Designing an antibody against a putative signal transduction protein from Escherichia coli

This site asks a binder to solve two chemical problems at once. It has a greasy patch of aromatic and aliphatic side chains, and beside it lie charged residues and exposed backbone. Covering the patch means pushing water away, yet any polar group buried along with it needs a new partner.

The target is a putative signal transduction protein from E. coli, with this sequence: MNSCDFRVFLQEFGTTVHLSLPGSVSEKERLLLKLLMQGMSVTEISQYRNRSAKTISHQKKQLFEKLGIQSDITFWRDIFFQYNPEIISATGSNSP

The starting binder is an antibody Fv: VH: QVQLVQSGAEVKKPGASVKVSCKVSGYDIFFQIFHWVRQAPGKGLEWMGGFLPIFNVTIYAQKFQGRVTMTEDTSTDTAYMELSSLRSEDTAVYYCATTDFPSSYGYILDPWGRGTLVTVSS VL: QSALTQPPSASGSPGQSVTISCTGTSSDVGYYNYVSWYQQHPGKAPKLMIYEVSERPSGVPDRFSGSKSGNTASLTVSGLQAEDEADYYCSSYDRREKEVVFGTGTKVTVL

Structure prediction before any mutation:
């Protein structure tokens, strides 16, 4: 089996995204995906990782190509259709 | 590309409820992030809440907690916002707005519906 | 939860520049780069002009620019034109309260 378990907690939504990624996705690429899923912009990731924004943007484009993600606009649609992630809510929403 | 068509203007009495609709065309509502924003006459923009159908998550602004309900019907690509126990200060234009759900969380409101005027008067 | 603070008005002559401030806190404007700016003409829905502090959507002219330092974001409209006369709202996301927040609004007048 050529896949790896991937989890990220989305604090803004109280939700864990859980999916299997291709084994070809490196540890650095999984970190980038995690930061993207957590809502960080290229600029914020650039600062967090102490890399130029151009470098992060290039790595993001390569990651998208590897994962079959067409664009920022279709990011979650492509992930949902290709990887069928498990979405696990920690608690109810702040609705009444 | 994505277009939002809101229901027509409404006049309500204090204590009633109103349900505003926002029909999406050009994209599946399941993959949109929806926001409801209101604007009282001559006043600024006020965020009421938002929901992400793909994560089954709804977040209501604290000010409206207990009075607002946001729902959707994926078979008709229509979002709804219902505000109960109306008061005169709830007179406002109610906008729906969406964003594609980009990797940076969709705090971007684009496009906007044209708005629905709700007037609360006795 | 407080609105983001903007000056109530700003003005400039055609061809000049106007800069609008948007002051928040370390939990919103000062936290991540989730600052947007919206233009609203009377009777119209808001229109996105700037997102992620400084990015322009397609179709927005480059005379609109944004920046941020600390807890304060700024929108600059250069080369003012008559159609720039509108209300302008900043927005951000409050990570503590988990809510979208808007600024108090700035009326820009083109003299």
């Amino acid at each position: 089996m050529n896949s790896c378990d991937f989890r990220v907690f989305l604090q803004e939504f109280g939700t864990t995204v859980h999916l299997s990624l291709p084994g070809s996705v490196s540890e650095k690429e999984r970190l980038l995906l995690k930061l993207l899923m957590q809502g960080m912009s290229v600029t914020e990731i650039s600062q967090y990782r102490n890399r130029s924004a151009k470098t992060i943007s290039h790595q993001k484009k390569q990651l998208f190509e590897k994962l079959g993600i067409q664009s920022d606009i279709t990011f979650w649609r492509d992930i949902f259709f290709q990887y069928n992630p498990e979405i696990i809510s920690a608690t109810g929403s702040n609705s009444p | 590309q994505v277009q939002l068509v809101q229901s027509g203007a409404e006049v309500k009495k204090p204590g009633a409820s109103v349900k505003v609709s926002c029909k999406v065309s050009g994209y599946d509502i399941f993959f949109q992030i929806f926001h409801w924003v209101r604007q009282a006459p001559g006043k600024g923009l006020e965020w009421m809440g938002g929901f992400l159908p793909i994560f089954n998550v709804t977040i209501y602004a604290q000010k409206f907690q207990g009075r607002v309900t946001m729902t959707e019907d994926t078979s008709t690509d229509t979002a709804y916002m219902e505000l109960s126990s109306l008061r005169s200060e709830d007179t406002a234009v109610y906008y729906c707005a969406t964003t594609d759900f980009p990797s940076s969380y969709g705090y971007i409101l684009d496009p906007w519906g044209r708005g629905t005027l709700v007037t609360v008067s006795s | 939860q407080s609105a983001l603070t903007q000056p109530p008005s700003a003005s400039g002559s055609p061809g000049q520049s106007v800069t609008i401030s948007c002051t928040g806190t370390s939990s919103d404007v000062g936290y991540y780069n989730y600052v947007s700016w919206y233009q609203q003409h009377p009777g119209k829905a808001p229109k996105l002009m700037i997102y992620e502090v400084s990015e322009r959507p397609s179709g927005v002219p480059d005379r609109f620019s944004g920046s941020k330092s600390g807890n304060t974001a700024s929108l600059t409209v250069s080369g003012l034109q008559a159609e720039d006369e509108a209300d302008y709202y900043c927005s951000s996301y409050d990570r503590r309260e988990k809510e979208v927040v808007f600024g108090t609004g700035t009326k820009v007048t083109v003299l």

The structures and binding outcomes here are all predictions, with no measurements behind them. Heavy and light chain residues carry the prefixes H: and L:, while target residues have none. Numbering runs sequentially along each chain and follows no antibody scheme.

In the starting model, the heavy chain loops cover the target's hydrophobic residues, including L10, F13, W76, F80 and I87. CDR-H3 also reaches the stretch from L36 to G39, and the light chain sits by E12 and E44. Each candidate is made from the current lead, initially this design, and compared with it.

The first candidate, H:F31N + H:F55L + H:D100N, is predicted to diminish binding sharply. In the lead, H:F31 of CDR-H1 rests against R77, F80 and F81, H:F55 of CDR-H2 nestles among L10, F13, W76 and I87, and H:D100 of CDR-H3 touches I73. The candidate has no reliable pose. Losing both aromatic rings is a plausible cause, but the changes cannot be judged separately.

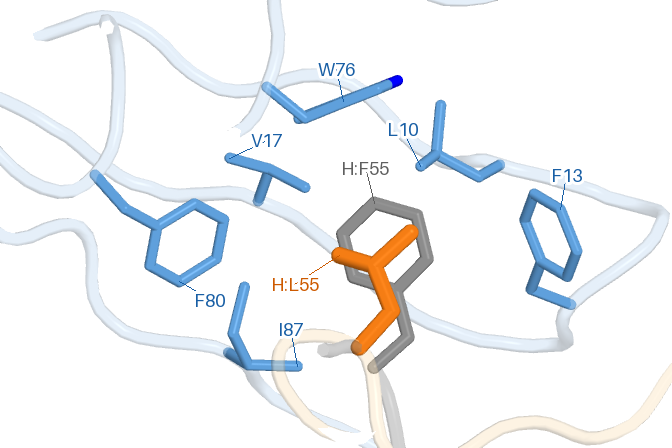
H:F55L is shown with the old side chain in gray, the new one in orange, and target residues including L10, F13, W76 and I87 in blue. Dashes in these pictures mark polar contacts in a single prediction; the text follows the consensus of the predictions, so the two can differ.

With L:Y32R + L:K98N, predicted affinity increases. In CDR-L1, L:Y32 only lies against E44, whereas the arginine forms salt bridges with E12 and E44, hydrogen bonds to the Q38 backbone and contacts M40. In CDR-L3, L:K98 has no lasting contact, while the asparagine hydrogen bonds to the E12 backbone. A positive charge between the glutamates looks a natural fit, although either change could contribute. Both are carried forward in the new lead.

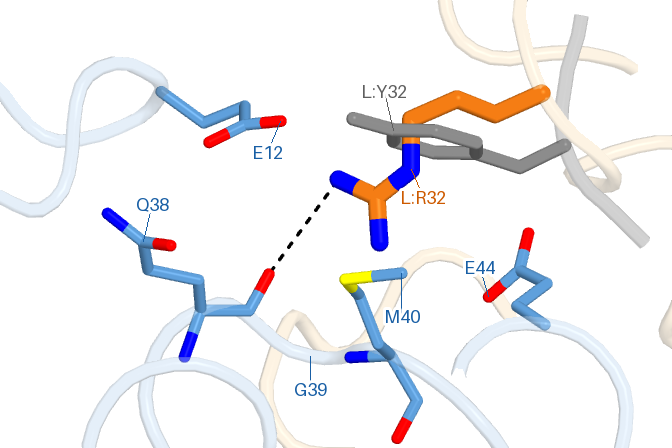
L:Y32R is shown with target residues E12, Q38, M40 and E44.

H:I54D + H:P102M comes out far behind in the prediction. H:I54 in CDR-H2 leans on F80, and H:P102 in CDR-H3 just grazes D72 and I73. The model cannot place the candidate with confidence. A carboxylate may be costly to bury against F80, and replacing the proline may also alter the loop's shape.

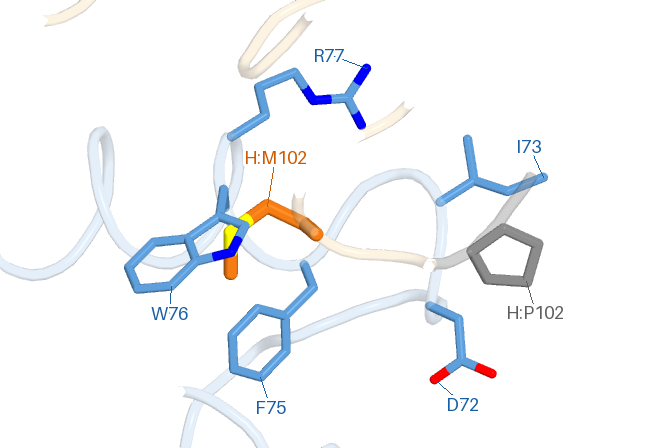
H:P102M is laid onto the earlier design's pose, beside target residues D72, I73, F75, W76 and R77.

H:F55Q + H:V57F + H:S104G is much less likely to bind, by the model. In the current lead, H:F55 contacts L10, F13, T15, V17, W76 and I87, nearby H:V57 touches F13, and H:S104 in CDR-H3 brushes G39. No dependable pose emerges afterward. Polar glutamine seems poorly suited to the hydrophobic patch, though added bulk at H:57 or a looser loop at H:104 could share the blame.

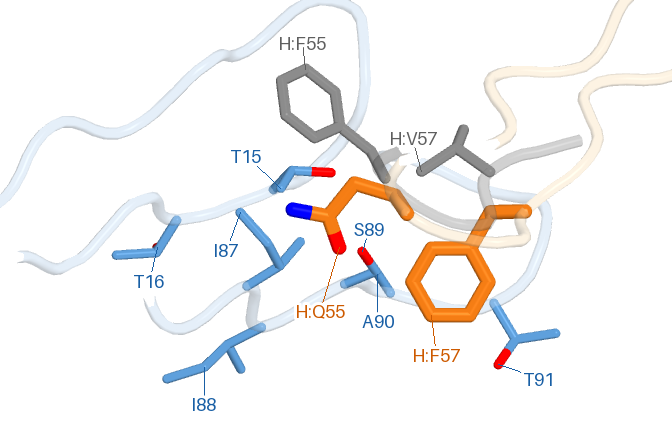
H:F55Q + H:V57F is laid onto the earlier design's pose, with target residues including T15, T16, I87 and S89.

H:Y105L + L:Y32's successor change, L:R32T, is predicted to be damaging. H:Y105 in CDR-H3 lies against F13, Q38 and G39, and leucine keeps only F13. Threonine at L:32 makes no persistent contact, giving up the salt bridges to E12 and E44 along with the contacts at Q38 and M40. New contacts from H:I59 to F13 and from H:S103 to D72 apparently do not compensate.

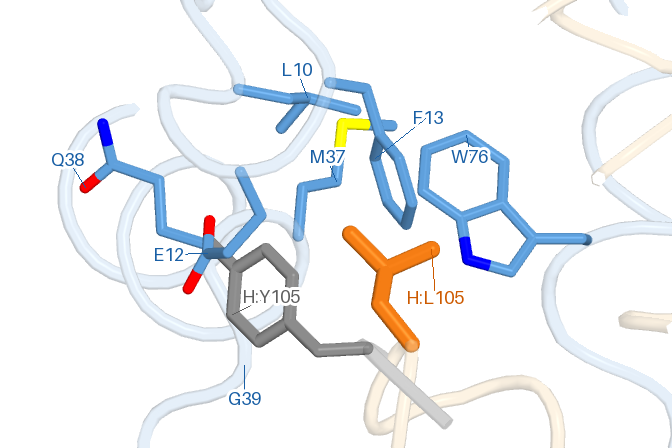
H:Y105L is shown with target residues including E12, F13, Q38 and G39.

For H:F31S + H:F55Y + L:N98Y, predicted affinity decreases steeply. The original residues supply packing against R77 and F81, the ring in the hydrophobic patch, and a hydrogen bond to the E12 backbone, respectively. The pose is too uncertain to say what their replacements do. Tyrosine at H:55 might bury a hydroxyl without a partner, but this candidate does not isolate that effect.

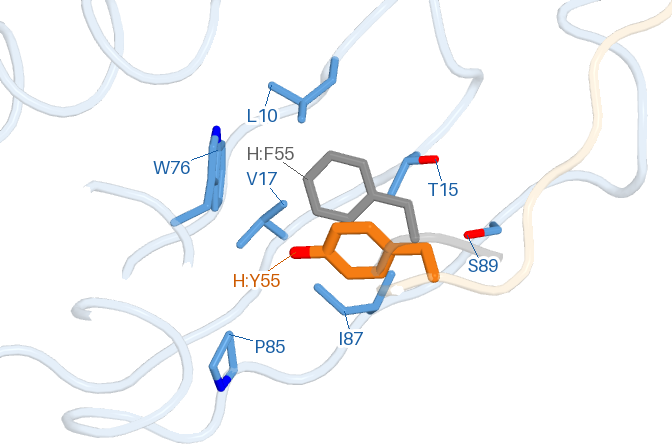
H:F55Y is laid onto the earlier design's pose, among target residues including L10, V17, W76 and I87.

H:F55W, on its own, is predicted to diminish binding greatly. Tryptophan still reaches L10, F13, V17, W76 and I87, but it loses T15, and H:V57 comes away from F13. These modest losses hardly explain so large a drop. The likely lesson is that shape matters here as well as hydrophobicity, with the larger ring fitting less comfortably than phenylalanine.

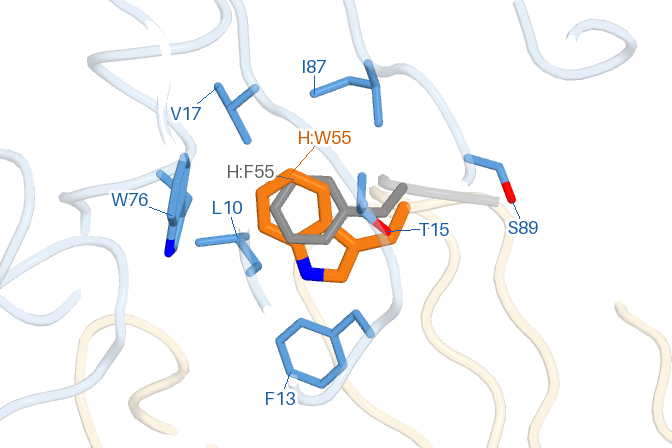
H:F55W is shown among target residues including L10, F13, T15, W76 and I87.

H:L52Q + H:Y105I + L:N98S is predicted to be severely damaging. In the lead, H:L52 of CDR-H2 and H:Y105 both touch F13, the tyrosine also meets Q38 and G39, and L:N98 bonds to the E12 backbone. The model finds no convincing arrangement for the candidate. Disturbing the cover around F13 from separate loops may be part of the trouble.

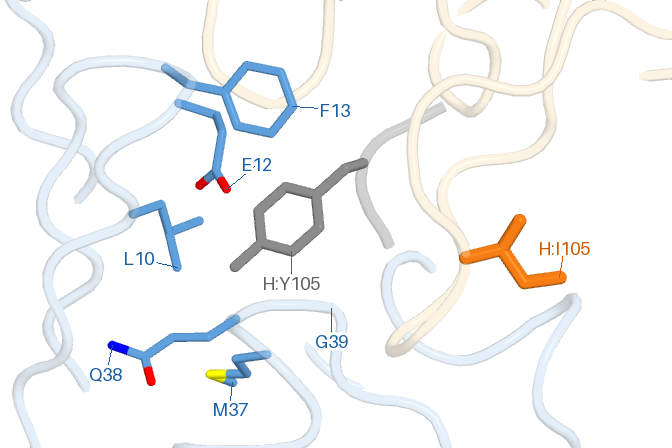
H:Y105I is laid onto the earlier design's pose, near target residues including F13, M37, Q38 and G39.

H:T58N is predicted to be tolerated, leaving binding about the same. This CDR-H2 threonine has no regular partner on the target, and asparagine only skims S95 and P96 at the target's C-terminus. The position appears peripheral, and the change is not kept.

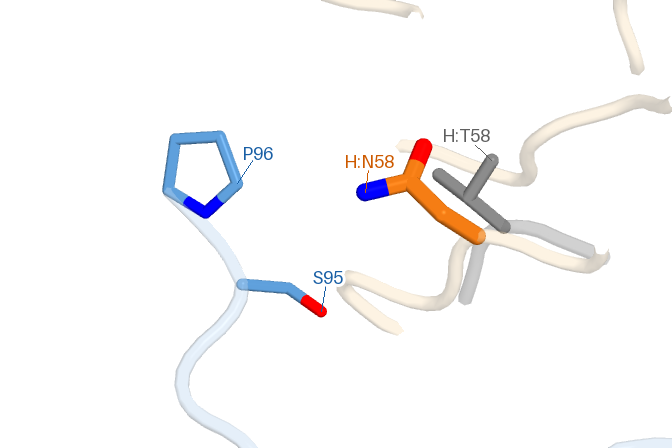
H:T58N is shown with target residues S95 and P96.

H:F31L + H:Y105R comes out behind in the prediction. Leucine gives up the phenylalanine's contacts with R77 and F81, and arginine gives up the tyrosine's with F13, Q38 and G39. Neither finds a stable alternative, and H:F30 also loses F80. The cost probably reflects aromatic packing removed with nothing in its place.

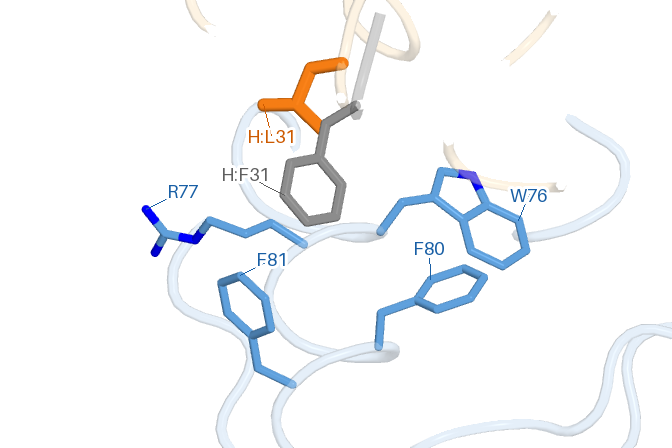
H:F31L is shown with target residues W76, R77, F80 and F81.

L:Y93K is predicted to boost binding. The CDR-L3 tyrosine rests against E12, and lysine turns that contact into a salt bridge. The pose shifts as well: H:Y27 now packs against and hydrogen bonds to R77, and H:D100 forms a salt bridge with it. Meanwhile, E12 loses its contact with H:Y107 and its backbone bond to L:N98. The benefit may come from both charge pairing and the new seating. This candidate becomes the current lead.

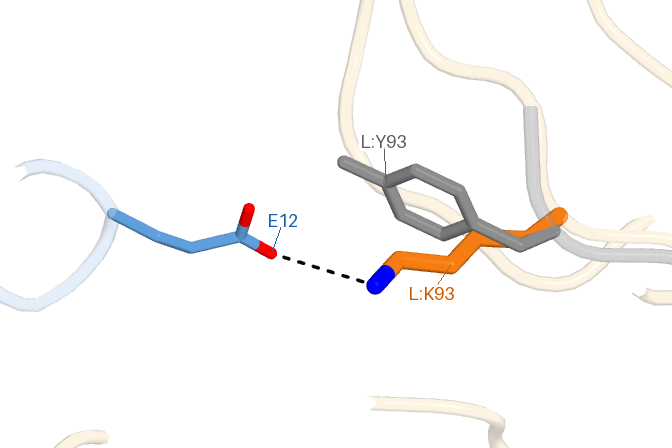
L:Y93K is shown beside target residue E12, with the old binder laid onto the new pose.

With H:Y105R alone, the design is less likely to bind, by the model. In this lead, the tyrosine spans E12, F13, M37, Q38 and G39 and hydrogen bonds to the M37 backbone. Arginine settles on none of them. The pose moves, separating H:Y27 from R77 and H:F31 from F81, although L:K93 and L:N98 gain contacts with E12. One possibility is that E12, already paired with L:K93, has little to offer another cation.

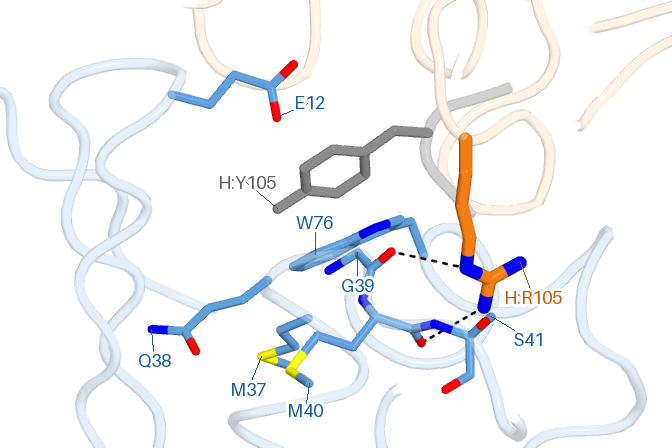
H:Y105R is shown with target residues including E12, M37, Q38 and G39.

H:P102L brings a large decrease in predicted affinity. Proline sits against I73, whereas leucine meets W76 in a shifted pose. H:D100 loses both I73 and its salt bridge to R77, and H:Y27 stops packing against R77. New contacts from L:Y34 and L:N98 to E12 do not appear to offset this. A larger hydrophobic side chain here seems to unseat its neighbors.

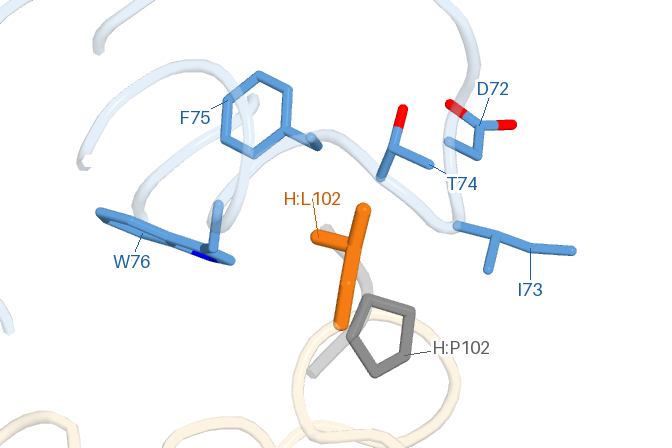
H:P102L is shown with target residues D72, I73, T74, F75 and W76.

H:P102E + H:Y105R + L:K93Y comes out ahead in the prediction. Where proline touches only I73, glutamate lies along I73 to W76, hydrogen bonds to the backbone of F75, W76 and R77, and forms a salt bridge with R77. This resembles helix capping, in which a carboxylate accepts hydrogen bonds from the free NH groups at the start of a helix. Neither methionine nor leucine has a side chain that can do that.

H:R105 now forms a salt bridge with E12 and keeps the tyrosine's M37 backbone bond and its contacts with Q38 and G39, though not F13. L:93, back to tyrosine, gives up its salt bridge and only grazes E12. As the pose shifts, L:R32 regains Q38 and M40 and L:N98 regains the E12 backbone, while H:Y27 loses R77 and H:F31 loses F81.

Arginine at H:105 finds no partner in earlier candidates with either tyrosine or lysine at L:93, which suggests that H:E102 helps position it. Still, the gain belongs to the combination, which becomes the current lead.

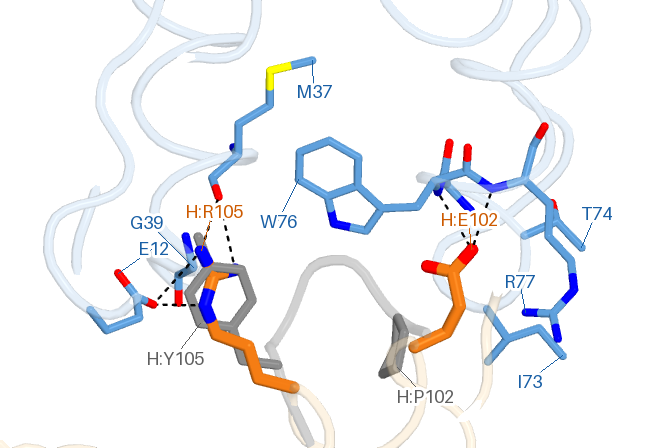
H:P102E + H:Y105R is shown with target residues including E12, M37, F75, W76 and R77.

H:R105H is predicted to be highly damaging. Histidine retains only the G39 contact, losing the E12 salt bridge, the M37 backbone bond and Q38. Along the loop, H:D100 loses its salt bridge to R77 and H:E102 its bond to the F75 backbone. H:F31 also leaves F80, while H:F55 picks up V17 and F80. Shorter and mostly neutral, histidine probably lacks the reach and charge to anchor this loop.

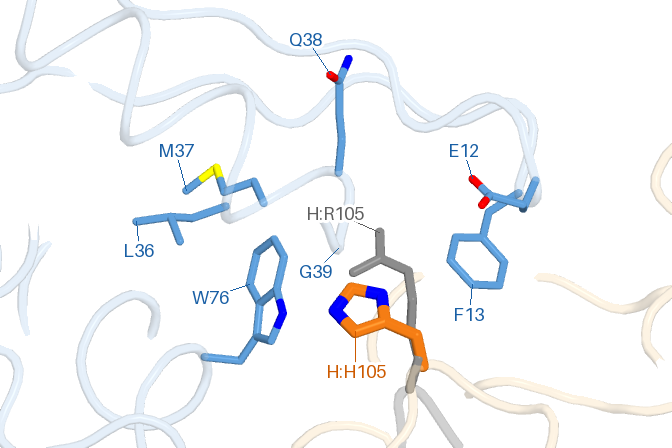
H:R105H is shown with target residues including E12, M37, Q38 and G39.

With L:Y93S, predicted affinity decreases. Tyrosine makes only glancing contact with E12 and serine makes nothing steady, so the direct loss is small. However, H:R105 loses its hold on the M37 backbone, Q38 and G39. The ring may help brace CDR-H3 in this pose, a job for which serine would be too small.

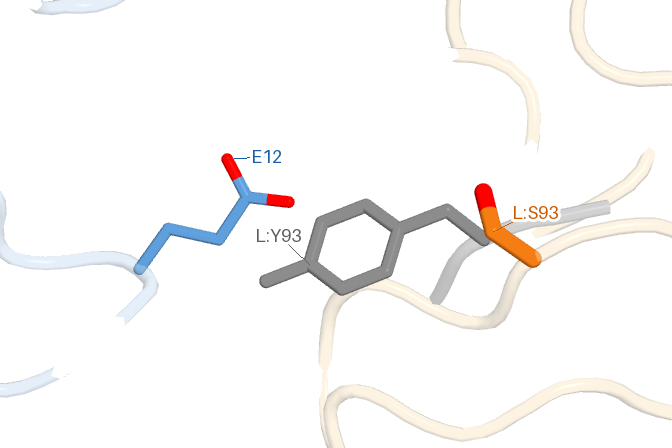
L:Y93S is shown beside target residue E12.

The best design overall carries H:P102E + H:Y105R + L:Y32R + L:K98N, with L:93 back at its original tyrosine. It is predicted to bind far better than the starting design, and its interface is modelled with confidence.

Its sequence is: VH: QVQLVQSGAEVKKPGASVKVSCKVSGYDIFFQIFHWVRQAPGKGLEWMGGFLPIFNVTIYAQKFQGRVTMTEDTSTDTAYMELSSLRSEDTAVYYCATTDFESSRGYILDPWGRGTLVTVSS VL: QSALTQPPSASGSPGQSVTISCTGTSSDVGYRNYVSWYQQHPGKAPKLMIYEVSERPSGVPDRFSGSKSGNTASLTVSGLQAEDEADYYCSSYDRRENEVVFGTGTKVTVL

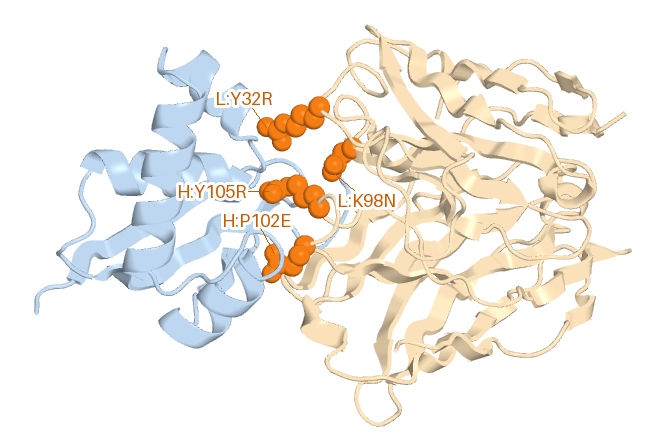
The final complex is shown with the target in pale blue, the binder in pale orange, and the side chains that differ from the start as orange spheres.

The predictions favor a binder that covers the hydrophobic patch closely and pairs the polar groups around it. That means phenylalanine at H:55 against L10, F13, W76 and I87, with hydrophobic neighbors at H:52, H:54 and H:57 and aromatic rings at H:30, H:31 and H:101, although these supporting positions are never tested alone. Around the patch, they favor glutamate at H:102 for the backbone of F75 to R77, together with arginine at H:105 for E12 and the M37 backbone. On the light chain, they favor arginine at L:32 facing E44, accompanied by asparagine at L:98, and at L:93 either tyrosine or, in the setting of H:P102 and H:Y105, lysine.

The predictions argue against enlarging H:F55, putting polar residues into the hydrophobic patch, placing a bulky hydrophobe at H:102, or shortening the side chains at H:105 and L:93. They also discourage adding a charge just because an opposite one lies nearby: arginine at H:105 is favored only in a design where it reaches its partners.